# Fitting an antibody to an Xre/MbcA/ParS-like antitoxin domain

How does an antibody grip a surface where greasy and charged side chains lie side by side? The site on this target, an antitoxin Xre/MbcA/ParS-like toxin-binding domain-containing protein from Gammaproteobacteria, mixes both across helices and loops. A binder has to cover nonpolar surface without stranding polar groups away from water.

Target sequence: MLSAQASPTSHLKTKEDRLSAAAILNFFGMTEEWGIDSTDQIIILGPLPQGCFQDMKNFAEGKHSEPAKLSKDTLERISYIMGIYKALNILLPNARRAAEWIRKSNSAVLFDGKSALDLMLQGDTDDFANIRRYLDAERGL

Starting antibody Fv: VH: EVQLQESGAELVRPGTSVKMSCKAAGYTYTSFDMGWVKQRPGHGLEWIGDIFMEKGVANYNEKFKGKATLTADTSSSTAYMQLSSLTSEDSALYYCARGGLTQIGGFDYWGQGTLVTVSA VL: DIVMTQSPASLSASVGETVTITCRASENILFILTWYQQKQGKSPQLLVYNAKKLAEGVPSRFSGSGSGTQFSLKINSLQPEDFGSYYCQHFGEDTYTFGTGTKLEIK

Here is the predicted structure of the unmutated complex.
């Protein structure tokens, strides 16, 4: 018996731990596909405990076996981003076009000439929700 | 070095039960899940369930509830799977595999498989 | 339930060729996709995780790509040891779902 302490896999036994693991992996997959660098990734995730971003990154890269525990706010941000990603896959089924859309200036009232990425970088969860609602309206939802 | 050693092949009759074992070595087995996977020729791989070795808490594929029972003995580093009410459909190669989402939801090390043959 | 469908079910190729195997999910699974290699008479081995990341010790001639519902495994410059079966797999809602499998045979 090598250890009696809580281990990386013991954190994955709860629904919360499994949700955090999936959120971390999907967050990096989505933002890397969109070409979003670490500086902007940090802003998009909102306030994090010290070292949490590096822990998330290390987990996603397979350097750590334990997912960082994510706050409700961070999980909500990632959930909106997952929704935005899924909506873009429907509206723009080409990954390059979807990544371009994230950066394009948009004259719709919500964006007022800014891009979706610009709104995400403002750091408010309301901006993610508004982008998601915009995309849902474009799908006819 | 991670090693998963499964018990030997079983030749059994319909309607009986069989219990197979998977002994873990080379890692902190209480920190991981042990999964079980069925493979029949022409049917690919099918997940049966997994068990958290430390707590003995099992999670099952709905298709195998009532067929498979997973247990663990932490003192011997061994996971067990019992298959009940055997039919010819249960003839297969059964793998144990180490899980526990260290990076993803998957199995990074596999046993050699236990061949179960159900025949009259 | 999520269904994972691979294509082709089998293919033949020569050493040195480049092949691509695909995996389709019945619903969007984002990036939570794993690939396994199973050589003839052997246990499966982890090949790719998180759609695109190579497991430790896997040669760089293997690459994973895709997201959402469409995923691919590419093998550049096939070697004799690459022949066997390949499976994709998704983990979600505490369940594992394997793809239907692809058998890669020597031509």
């Amino acid at each position: 018996m090598l250890s009696a302490q809580a281990s990386p896999t013991s954190h994955l036994k709860t629904k919360e731990d499994r949700l955090s693991a999936a959120a971390i992996l999907n967050f990096f997959g989505m933002t890397e596909e969109w070409g979003i660098d670490s500086t902007d990734q940090i802003i998009i995730l909102g306030p994090l405990p010290q070292g949490c971003f590096q822990d998330m990154k290390n987990f996603a890269e397979g350097k750590h076996s334990e997912p960082a525990k994510l706050s409700k706010d961070t999980l909500e941000r990632i959930s909106y981003i997952m929704g935005i990603y899924k909506a873009l896959n429907i509206l723009l089924p080409n990954a390059r076009r979807a990544a371009e859309w994230i950066r394009k200036s948009n004259s719709a009232v919500l964006f007022d000439g800014k891009s979706a990425l610009d709104l995400m970088l403002q750091g408010d969860t309301d901006d993610f929700a508004n982008i998601r609602r915009y995309l849902d309206a474009e799908r006819g939802l | 070095e991670v090693q998963l050693q499964e018990s030997g092949a079983e030749l059994v009759r319909p309607g009986t039960s069989v219990k197979m074992s998977c002994k873990a070595a080379g890692y902190t087995y209480t920190s991981f899940d042990m999964g079980w996977v069925k493979q029949r020729p022409g049917h690919g791989l099918e997940w049966i369930g997994d068990i958290f070795m430390e707590k003995g808490v099992a999670n099952y594929n709905e298709k195998f509830k009532g067929k498979a029972t997973l247990t663990a003995d932490t003192s011997s580093s061994t996971a067990y799977m019992q298959l009940s009410s055997l039919t010819s459909e249960d003839s297969a190669l059964y793998y144990c595999a180490r899980g526990g989402l260290t990076q993803i939801g998957g199995f990074d090390y596999w046993g050699q498989g236990t061949l179960v043959t159900v025949s009259a | 339930d999520i269904v994972m469908t691979q294509s082709p079910a089998s293919l033949s190729a020569s050493v040195g060729e480049t092949v691509t195997i695909t995996c389709r999910a019945s619903e969007n699974i984002l990036f939570i996709l794993t690939w396994y290699q199973q050589k003839q008479g052997k246990s499966p081995q982890l090949l790719v995780y998180n759609a695109k990341k190579l497991a430790e010790g896997v040669p760089s001639r293997f690459s994973g790509s895709g997201s959402g519902t469409q995923f691919s495994l590419k093998i550049n410059s096939l070697q004799p040891e690459d022949f066997g079966s390949y499976y994709c797999q998704h983990f979600g809602e505490d369940t594992y779902t394997f793809g239907t499998g692809t058998k890669l045979e020597i031509k």

All structures and binding outcomes here are computed predictions, not measurements. Binder residues carry VH or VL and are numbered sequentially along each chain; unprefixed residues belong to the target. Each variant is compared with the baseline, the best design so far.

## VH Phe52Asp and VL Leu30Phe

VH Phe52 in CDR-H2 rests against Ser10 and Lys13, and VL Leu30 in CDR-L1 against Asn26, Met82, Tyr85 and Lys86. Is a variant with aspartate and phenylalanine in these places predicted to at least match the start?

Yes, it surpasses it and becomes the baseline. VL Phe30 keeps the leucine's partners and adds Met30, while VH Asp52 makes no lasting contact. Elsewhere, VL Ser67 settles against Tyr85, and VL Asp94 loses its salt bridge to Arg18. The larger ring plausibly fills this methionine-rich patch better, though neither mutation is tested alone.

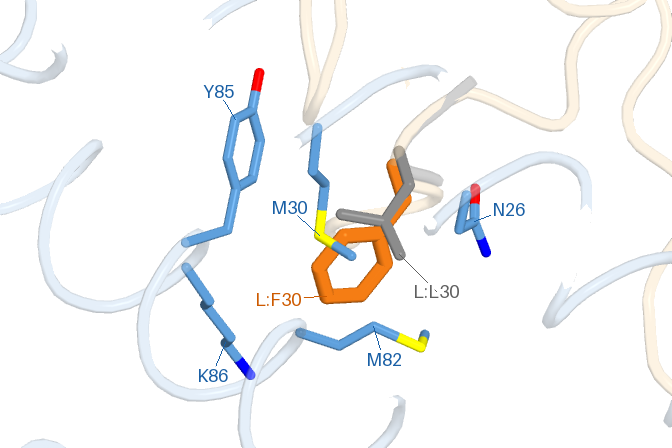
VL Leu30Phe beside Asn26, Met30, Met82, Tyr85 and Lys86, with the old side chain gray, the new one orange and target residues blue. Here and below, any dashes link polar atoms that lie close in one sampled model; some don't hold up in repeat predictions, and the text doesn't count them.

## VH Tyr29Asn and VL Phe30Val

VH Tyr29 has no stable contact with the target, whereas VL Phe30 lies against Met30, Met82 and their neighbors. How do these mutations affect predicted binding strength?

It falls sharply, and no reliable complex emerges. Valine is probably too short to span the patch, although losing VH Tyr29 could also unsettle CDR-H1.

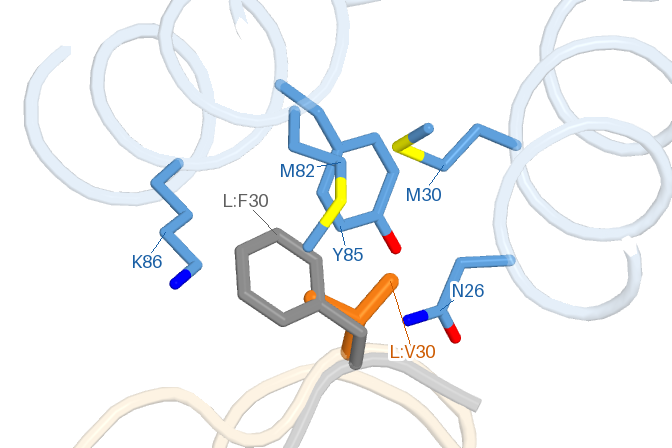
VL Phe30Val with Asn26, Met30, Met82, Tyr85 and Lys86.

## VL Phe30Leu, Tyr49His and Lys52Asp

VL Phe30 covers the methionine patch, framework VL Tyr49 grazes Glu61, and VL Lys52 in CDR-L2 forms a salt bridge with Glu33. What happens to modelled binding when all three change?

It probably deteriorates badly, and the binder's placement becomes uncertain. The starting design docks with VL Leu30, so leucine alone seems an incomplete explanation. Aspartate facing Glu33 may turn attraction into repulsion.

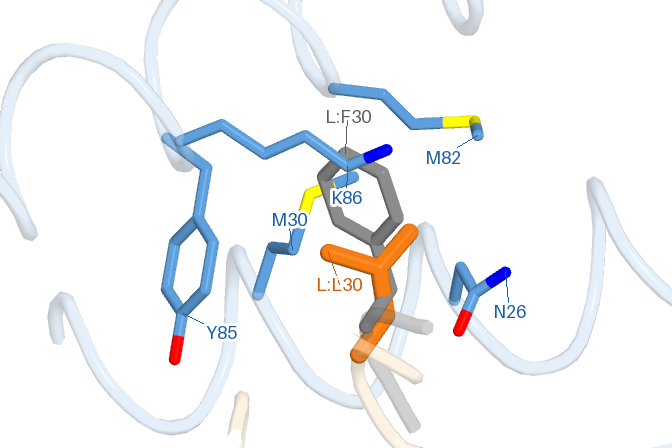
VL Phe30Leu with Asn26, Met30, Met82, Tyr85 and Lys86.

## VH Asp52Asn and VL Ile32Thr

VH Asp52 has no steady partner, while VL Ile32 in CDR-L1 nestles against Ala22, Leu25 and Asn26. Do these mutations make the modelled binder stickier?

No, less sticky. VH Asn52 also finds no partner, VL Thr32 only brushes Asn26, and VL Phe91 loses Arg18. The smaller, more polar threonine likely leaves this stretch of helix poorly covered.

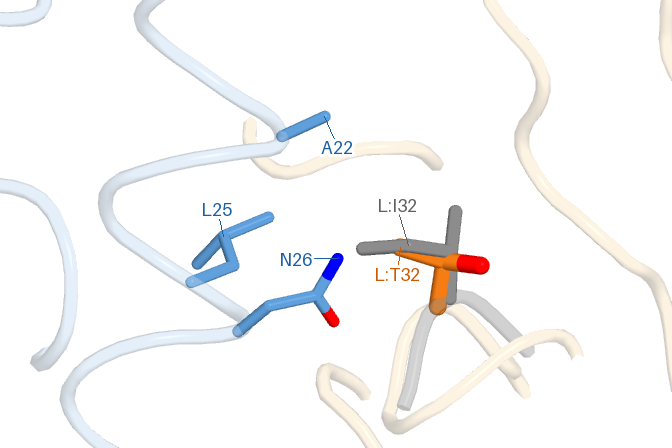
VL Ile32Thr with Ala22, Leu25 and Asn26.

## VL Phe31Val and Lys53Trp

VL Phe31 hydrogen-bonds to Asn26 through its backbone and lays its ring against Gly29, Met30 and Tyr85. VL Lys53 hydrogen-bonds to the backbone of Ala60. With valine and tryptophan there, would the binder be expected to hold on more firmly?

No, far less firmly, with no dependable docking. A glycine leaves a flat spot on a helix that suits a ring, which valine lacks. Tryptophan is also unlikely to reproduce the lysine's bond, so either mutation could be responsible.

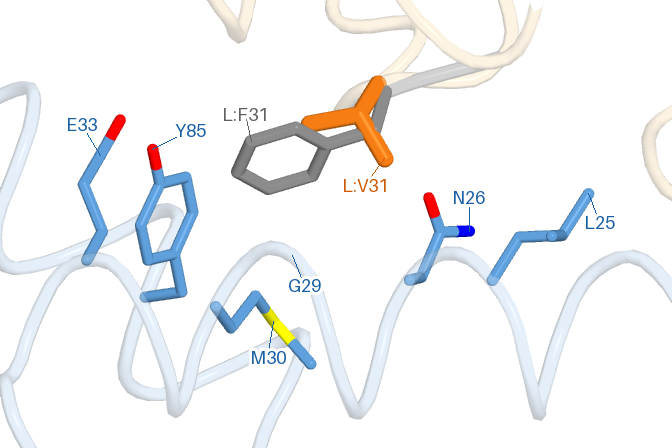
VL Phe31Val laid onto the baseline's pose, with Leu25, Asn26, Gly29, Met30, Glu33 and Tyr85.

## VH Lys55Gly and VL Phe31Tyr

VH Lys55 in CDR-H2 leans on Ser10, and VL Phe31 sits over Gly29 and Met30. After these mutations, is predicted binding more or less avid?

Much less avid, it seems, and the complex cannot be modelled with confidence. Tyrosine's hydroxyl may lack room or a partner, while glycine removes a side chain and may loosen its loop.

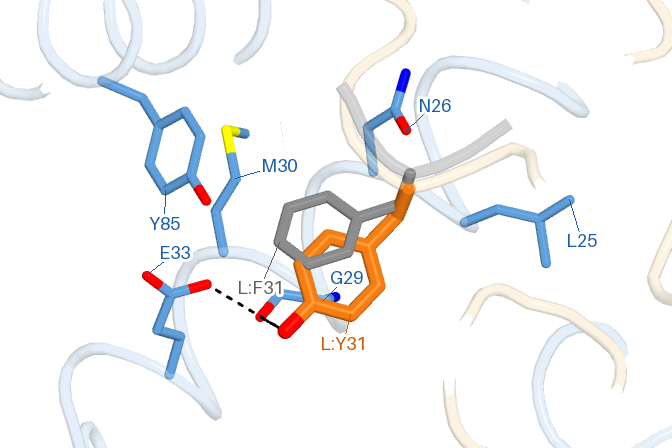
VL Phe31Tyr with Leu25, Asn26, Gly29, Met30, Glu33 and Tyr85.

## VH Thr102Ala and VL Ile32Val

VH Thr102 in CDR-H3 lightly touches Arg18, Ala21, Leu25, Phe59 and Ser65. VL Ile32 meets Ala22, Leu25 and Asn26. Does trimming both keep predicted binding at least level with the baseline?

No, it falls short. The binder shifts, with VH Ala102 meeting Leu12 and VH Asp33 hydrogen-bonding to His11. VL Val32 only skims Asn26, and the VL Phe31 backbone bond, the VL Asn50 contact with Leu25 and the VL Phe91 contact with Arg18 all disappear. Nonpolar valine loses the same contacts as threonine, suggesting that isoleucine's length matters.

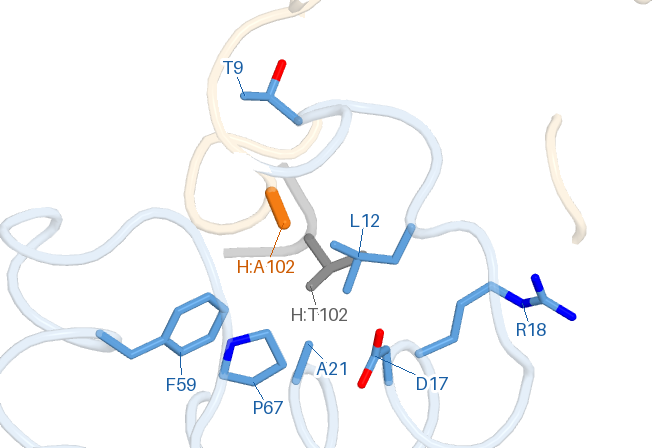
VH Thr102Ala with Thr9, Leu12, Asp17, Arg18, Ala21, Phe59 and Pro67.

## VL Asn50Tyr and Asp94Tyr

VL Asn50 in CDR-L2 rests on Leu25, and VL Asp94 in CDR-L3 just reaches Lys15 and Arg18. What do two tyrosines do to computed binding strength?

It decreases. VL Tyr50 keeps Leu25 and hydrogen-bonds to the backbone of Leu25 and Gly29, but the binder moves and VL Ser67 no longer nestles against Tyr85. VL Tyr94 merely grazes Arg18. Losing a negative charge near basic residues may outweigh the new bonds.

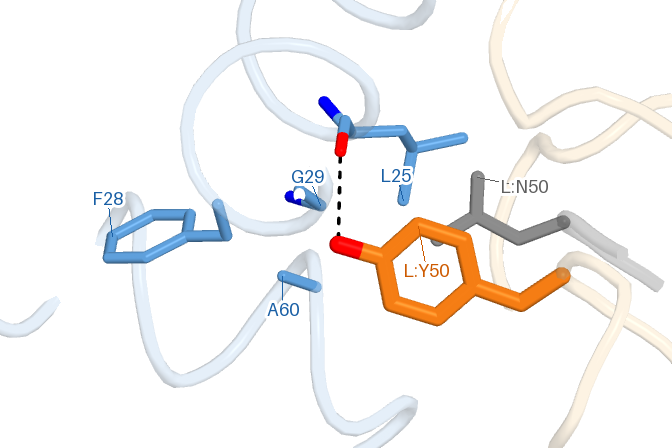
VL Asn50Tyr with Leu25, Phe28, Gly29 and Ala60.

## VH Leu101Pro, VL Phe30Leu and VL Asp94Asn

VH Leu101 in CDR-H3 brushes Ser65, VL Phe30 covers the methionine patch, and VL Asp94 lies at the edge of Lys15 and Arg18. How does predicted binding respond to these mutations?

It probably weakens greatly. In a shifted pose, VH Pro101 presses against Ser65 and VL Ser67 hydrogen-bonds to Glu33, but VL Leu30 misses Met30 and VL Asn94 scarcely reaches Arg18. Reduced coverage, lost charge and a stiffer loop could each contribute.

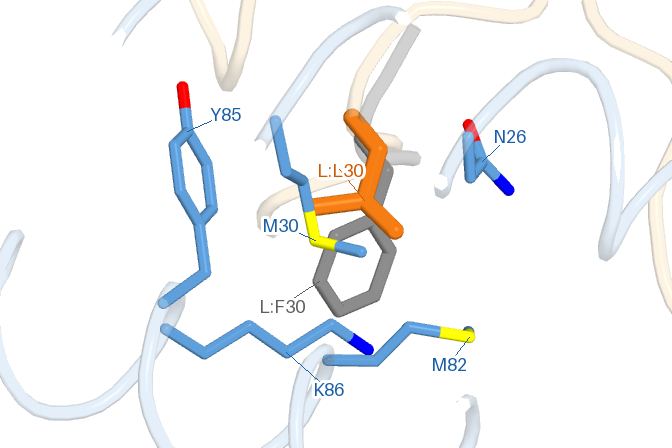
VL Phe30Leu with Asn26, Met30, Met82, Tyr85 and Lys86.

## VH Gln103Glu and VL Ile32Thr

VH Gln103 in CDR-H3 lies against Phe59, and VL Ile32 against Ala22, Leu25 and Asn26. Is this variant predicted to be stickier?

No, far less sticky, and it finds no trustworthy position. The earlier variant with VL Thr32 still docks, so the cost of placing a charged glutamate against Phe59 may be an added burden.

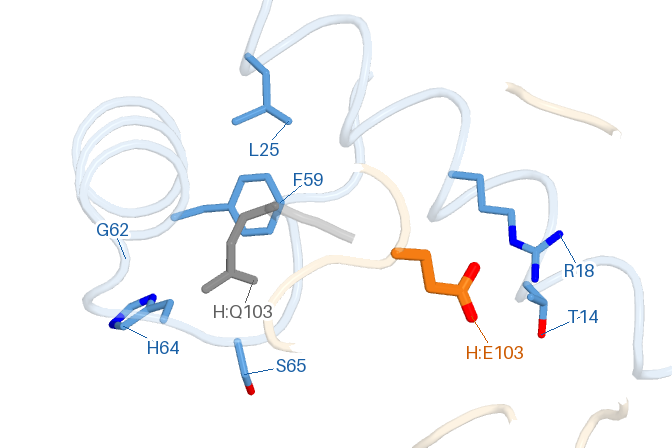
VH Gln103Glu laid onto the baseline's pose, with Thr14, Arg18, Leu25, Phe59, Gly62, His64 and Ser65.

## VL Phe30Val and Phe91Tyr

VL Phe30 fills the patch around Met30 and Met82, while VL Phe91 in CDR-L3 rests against Arg18. Would these mutations give a firmer predicted hold?

No, a much weaker one, with the binding geometry unresolved. Both variants carrying VL Val30 fare this way, which casts suspicion on the valine and says little about VL Tyr91.

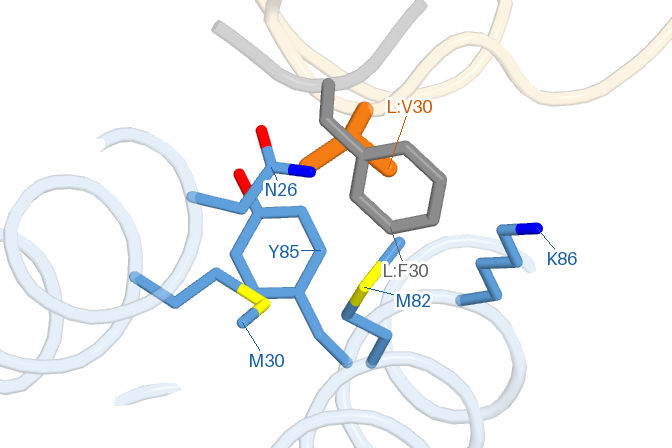
VL Phe30Val with Asn26, Met30, Met82, Tyr85 and Lys86.

## VH Asp33Tyr and VL Phe31Tyr

VH Asp33 in CDR-H1 sits just within reach of Arg18, and VL Phe31 covers Gly29, Met30 and Tyr85. With tyrosine at both, is modelled binding more or less avid?

Far less avid, apparently, with no convincing complex. This repeat result for VL Tyr31 hints that its hydroxyl is unwelcome, although an acid near Arg18 is lost too.

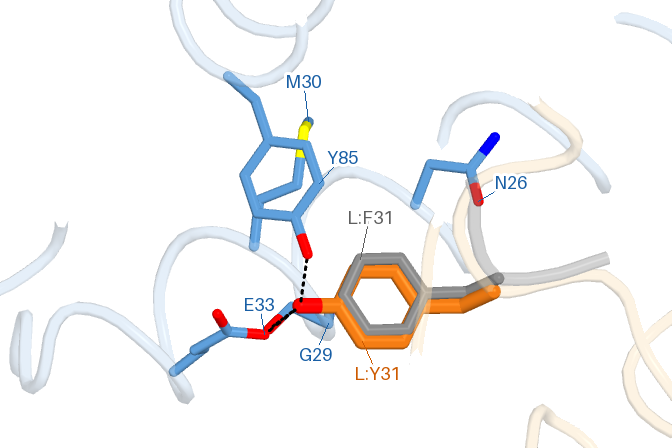
VL Phe31Tyr with Asn26, Gly29, Met30, Glu33 and Tyr85.

## VH Asp50Gln and VL Phe30Lys

VH Asp50 in CDR-H2 forms a salt bridge with Arg18, and VL Phe30 contacts the methionine patch and Lys86. Is this variant predicted to equal or beat the baseline?

No, it falls far short, and its docking is uncertain. Glutamine cannot form the salt bridge, and lysine would bring positive charge into a greasy patch beside Lys86. Either could be costly.

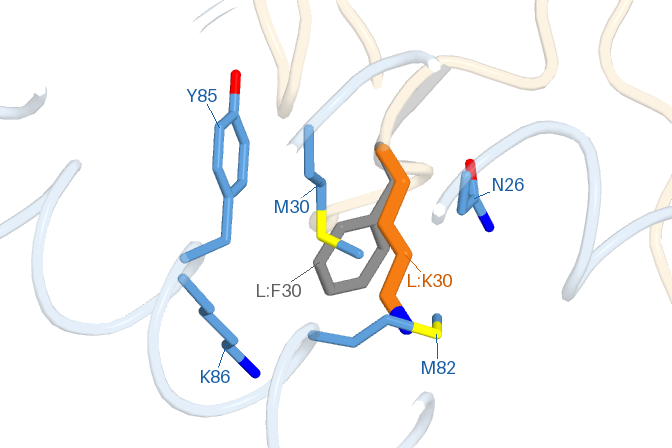
VL Phe30Lys laid onto the baseline's pose, with Asn26, Met30, Met82, Tyr85 and Lys86.

## VH Gln103Ser and Gly105Phe

In CDR-H3, VH Gln103 touches Phe59, while VH Gly105 has no regular contact. What effect do these mutations have on predicted binding strength?

It increases, and this variant becomes the baseline. VH Ser103 retains Phe59, and VH Phe105 settles onto Ala21, Ala22 and Leu25. As the binder shifts, VL Asp94 regains its Arg18 salt bridge and VL Ser67 loses its snug fit against Tyr85. The alanines plausibly leave room for a ring to bury nonpolar surface, though serine may share the credit.

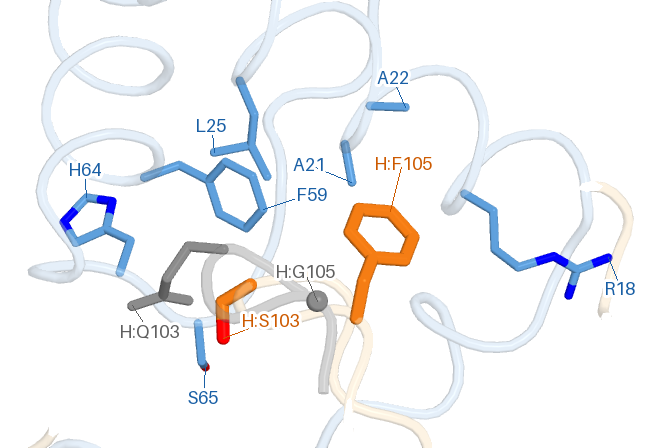
VH Gln103Ser and Gly105Phe with Arg18, Ala21, Ala22, Leu25, Phe59, His64 and Ser65.

## VH Ser31Asp, VH Leu101Asp and VL Phe91Tyr

VH Ser31 in CDR-H1 hydrogen-bonds to Thr9 through its backbone, VH Leu101 now grazes Gln5 and Leu12, and VL Phe91 rests on Arg18. What becomes of predicted binding with these mutations?

It probably improves, giving a new baseline. VH Asp31 lightly touches Thr9, His11 and Lys13, VH Asp101 skims Ser65, and VL Tyr91 keeps Arg18. VH Thr102 gains a hydrogen bond to the Ser65 backbone but leaves Ala21, and VH Asp33 loses a salt bridge to Lys13. These contacts do not clearly explain the gain, though added acids may suit the basic residues nearby.

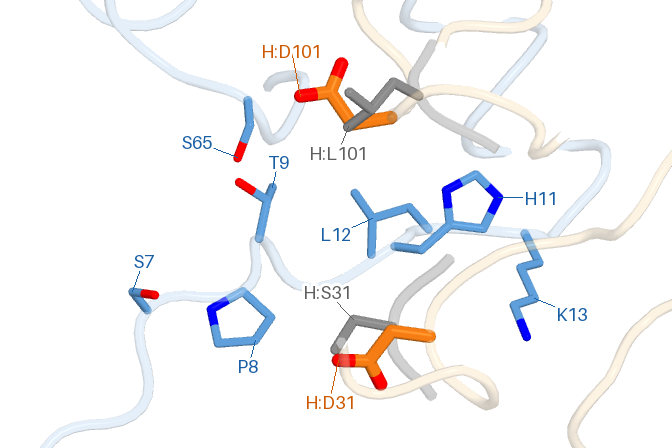
VH Ser31Asp and Leu101Asp with Ser7, Pro8, Thr9, His11, Leu12, Lys13 and Ser65.

## What does this target want from a binder?

The best design carries VH Ser31Asp, Phe52Asp, Leu101Asp, Gln103Ser and Gly105Phe, with VL Leu30Phe and Phe91Tyr. It is predicted to bind far better than the start, through a confidently modelled interface.

Final sequence: VH: EVQLQESGAELVRPGTSVKMSCKAAGYTYTDFDMGWVKQRPGHGLEWIGDIDMEKGVANYNEKFKGKATLTADTSSSTAYMQLSSLTSEDSALYYCARGGDTSIFGFDYWGQGTLVTVSA VL: DIVMTQSPASLSASVGETVTITCRASENIFFILTWYQQKQGKSPQLLVYNAKKLAEGVPSRFSGSGSGTQFSLKINSLQPEDFGSYYCQHYGEDTYTFGTGTKLEIK

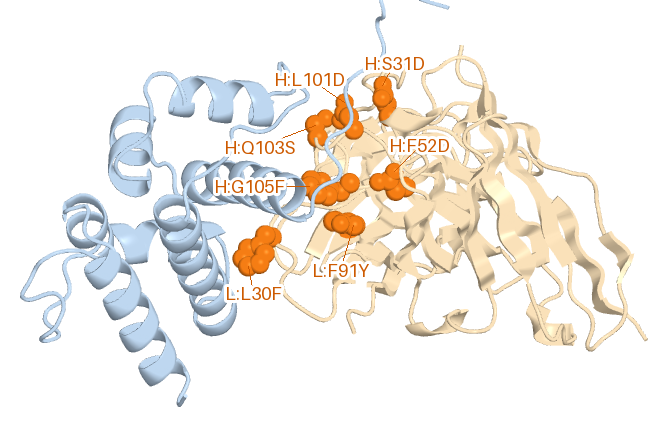
The whole final complex, with the target pale blue, the binder pale orange and side chains that differ from the start as orange spheres.

The predictions favor large nonpolar side chains over the helices: VL Phe30 on Met30, Met82 and Tyr85, VL Phe31 over Gly29, VL Ile32 on Ala22 and Leu25, and VH Phe105 on Ala21, Ala22 and Leu25.

Around this core, they favor an aromatic ring at VL 91 and an acid such as VH Asp33 beside Arg18, plus a neutral residue at VH 103 against Phe59. Hydrogen bonds complete the interface, from VH Thr102 and VL Lys53 to the target's backbone and from VL Ser67 to Glu33 and Tyr85.

They disfavor shrinking VL 30, 31 or 32, adding charge at VL 30 or a hydroxyl at VL 31, removing acids near Arg18, and placing an acid opposite Glu33. Because every variant combines mutations, each of these preferences remains an inference.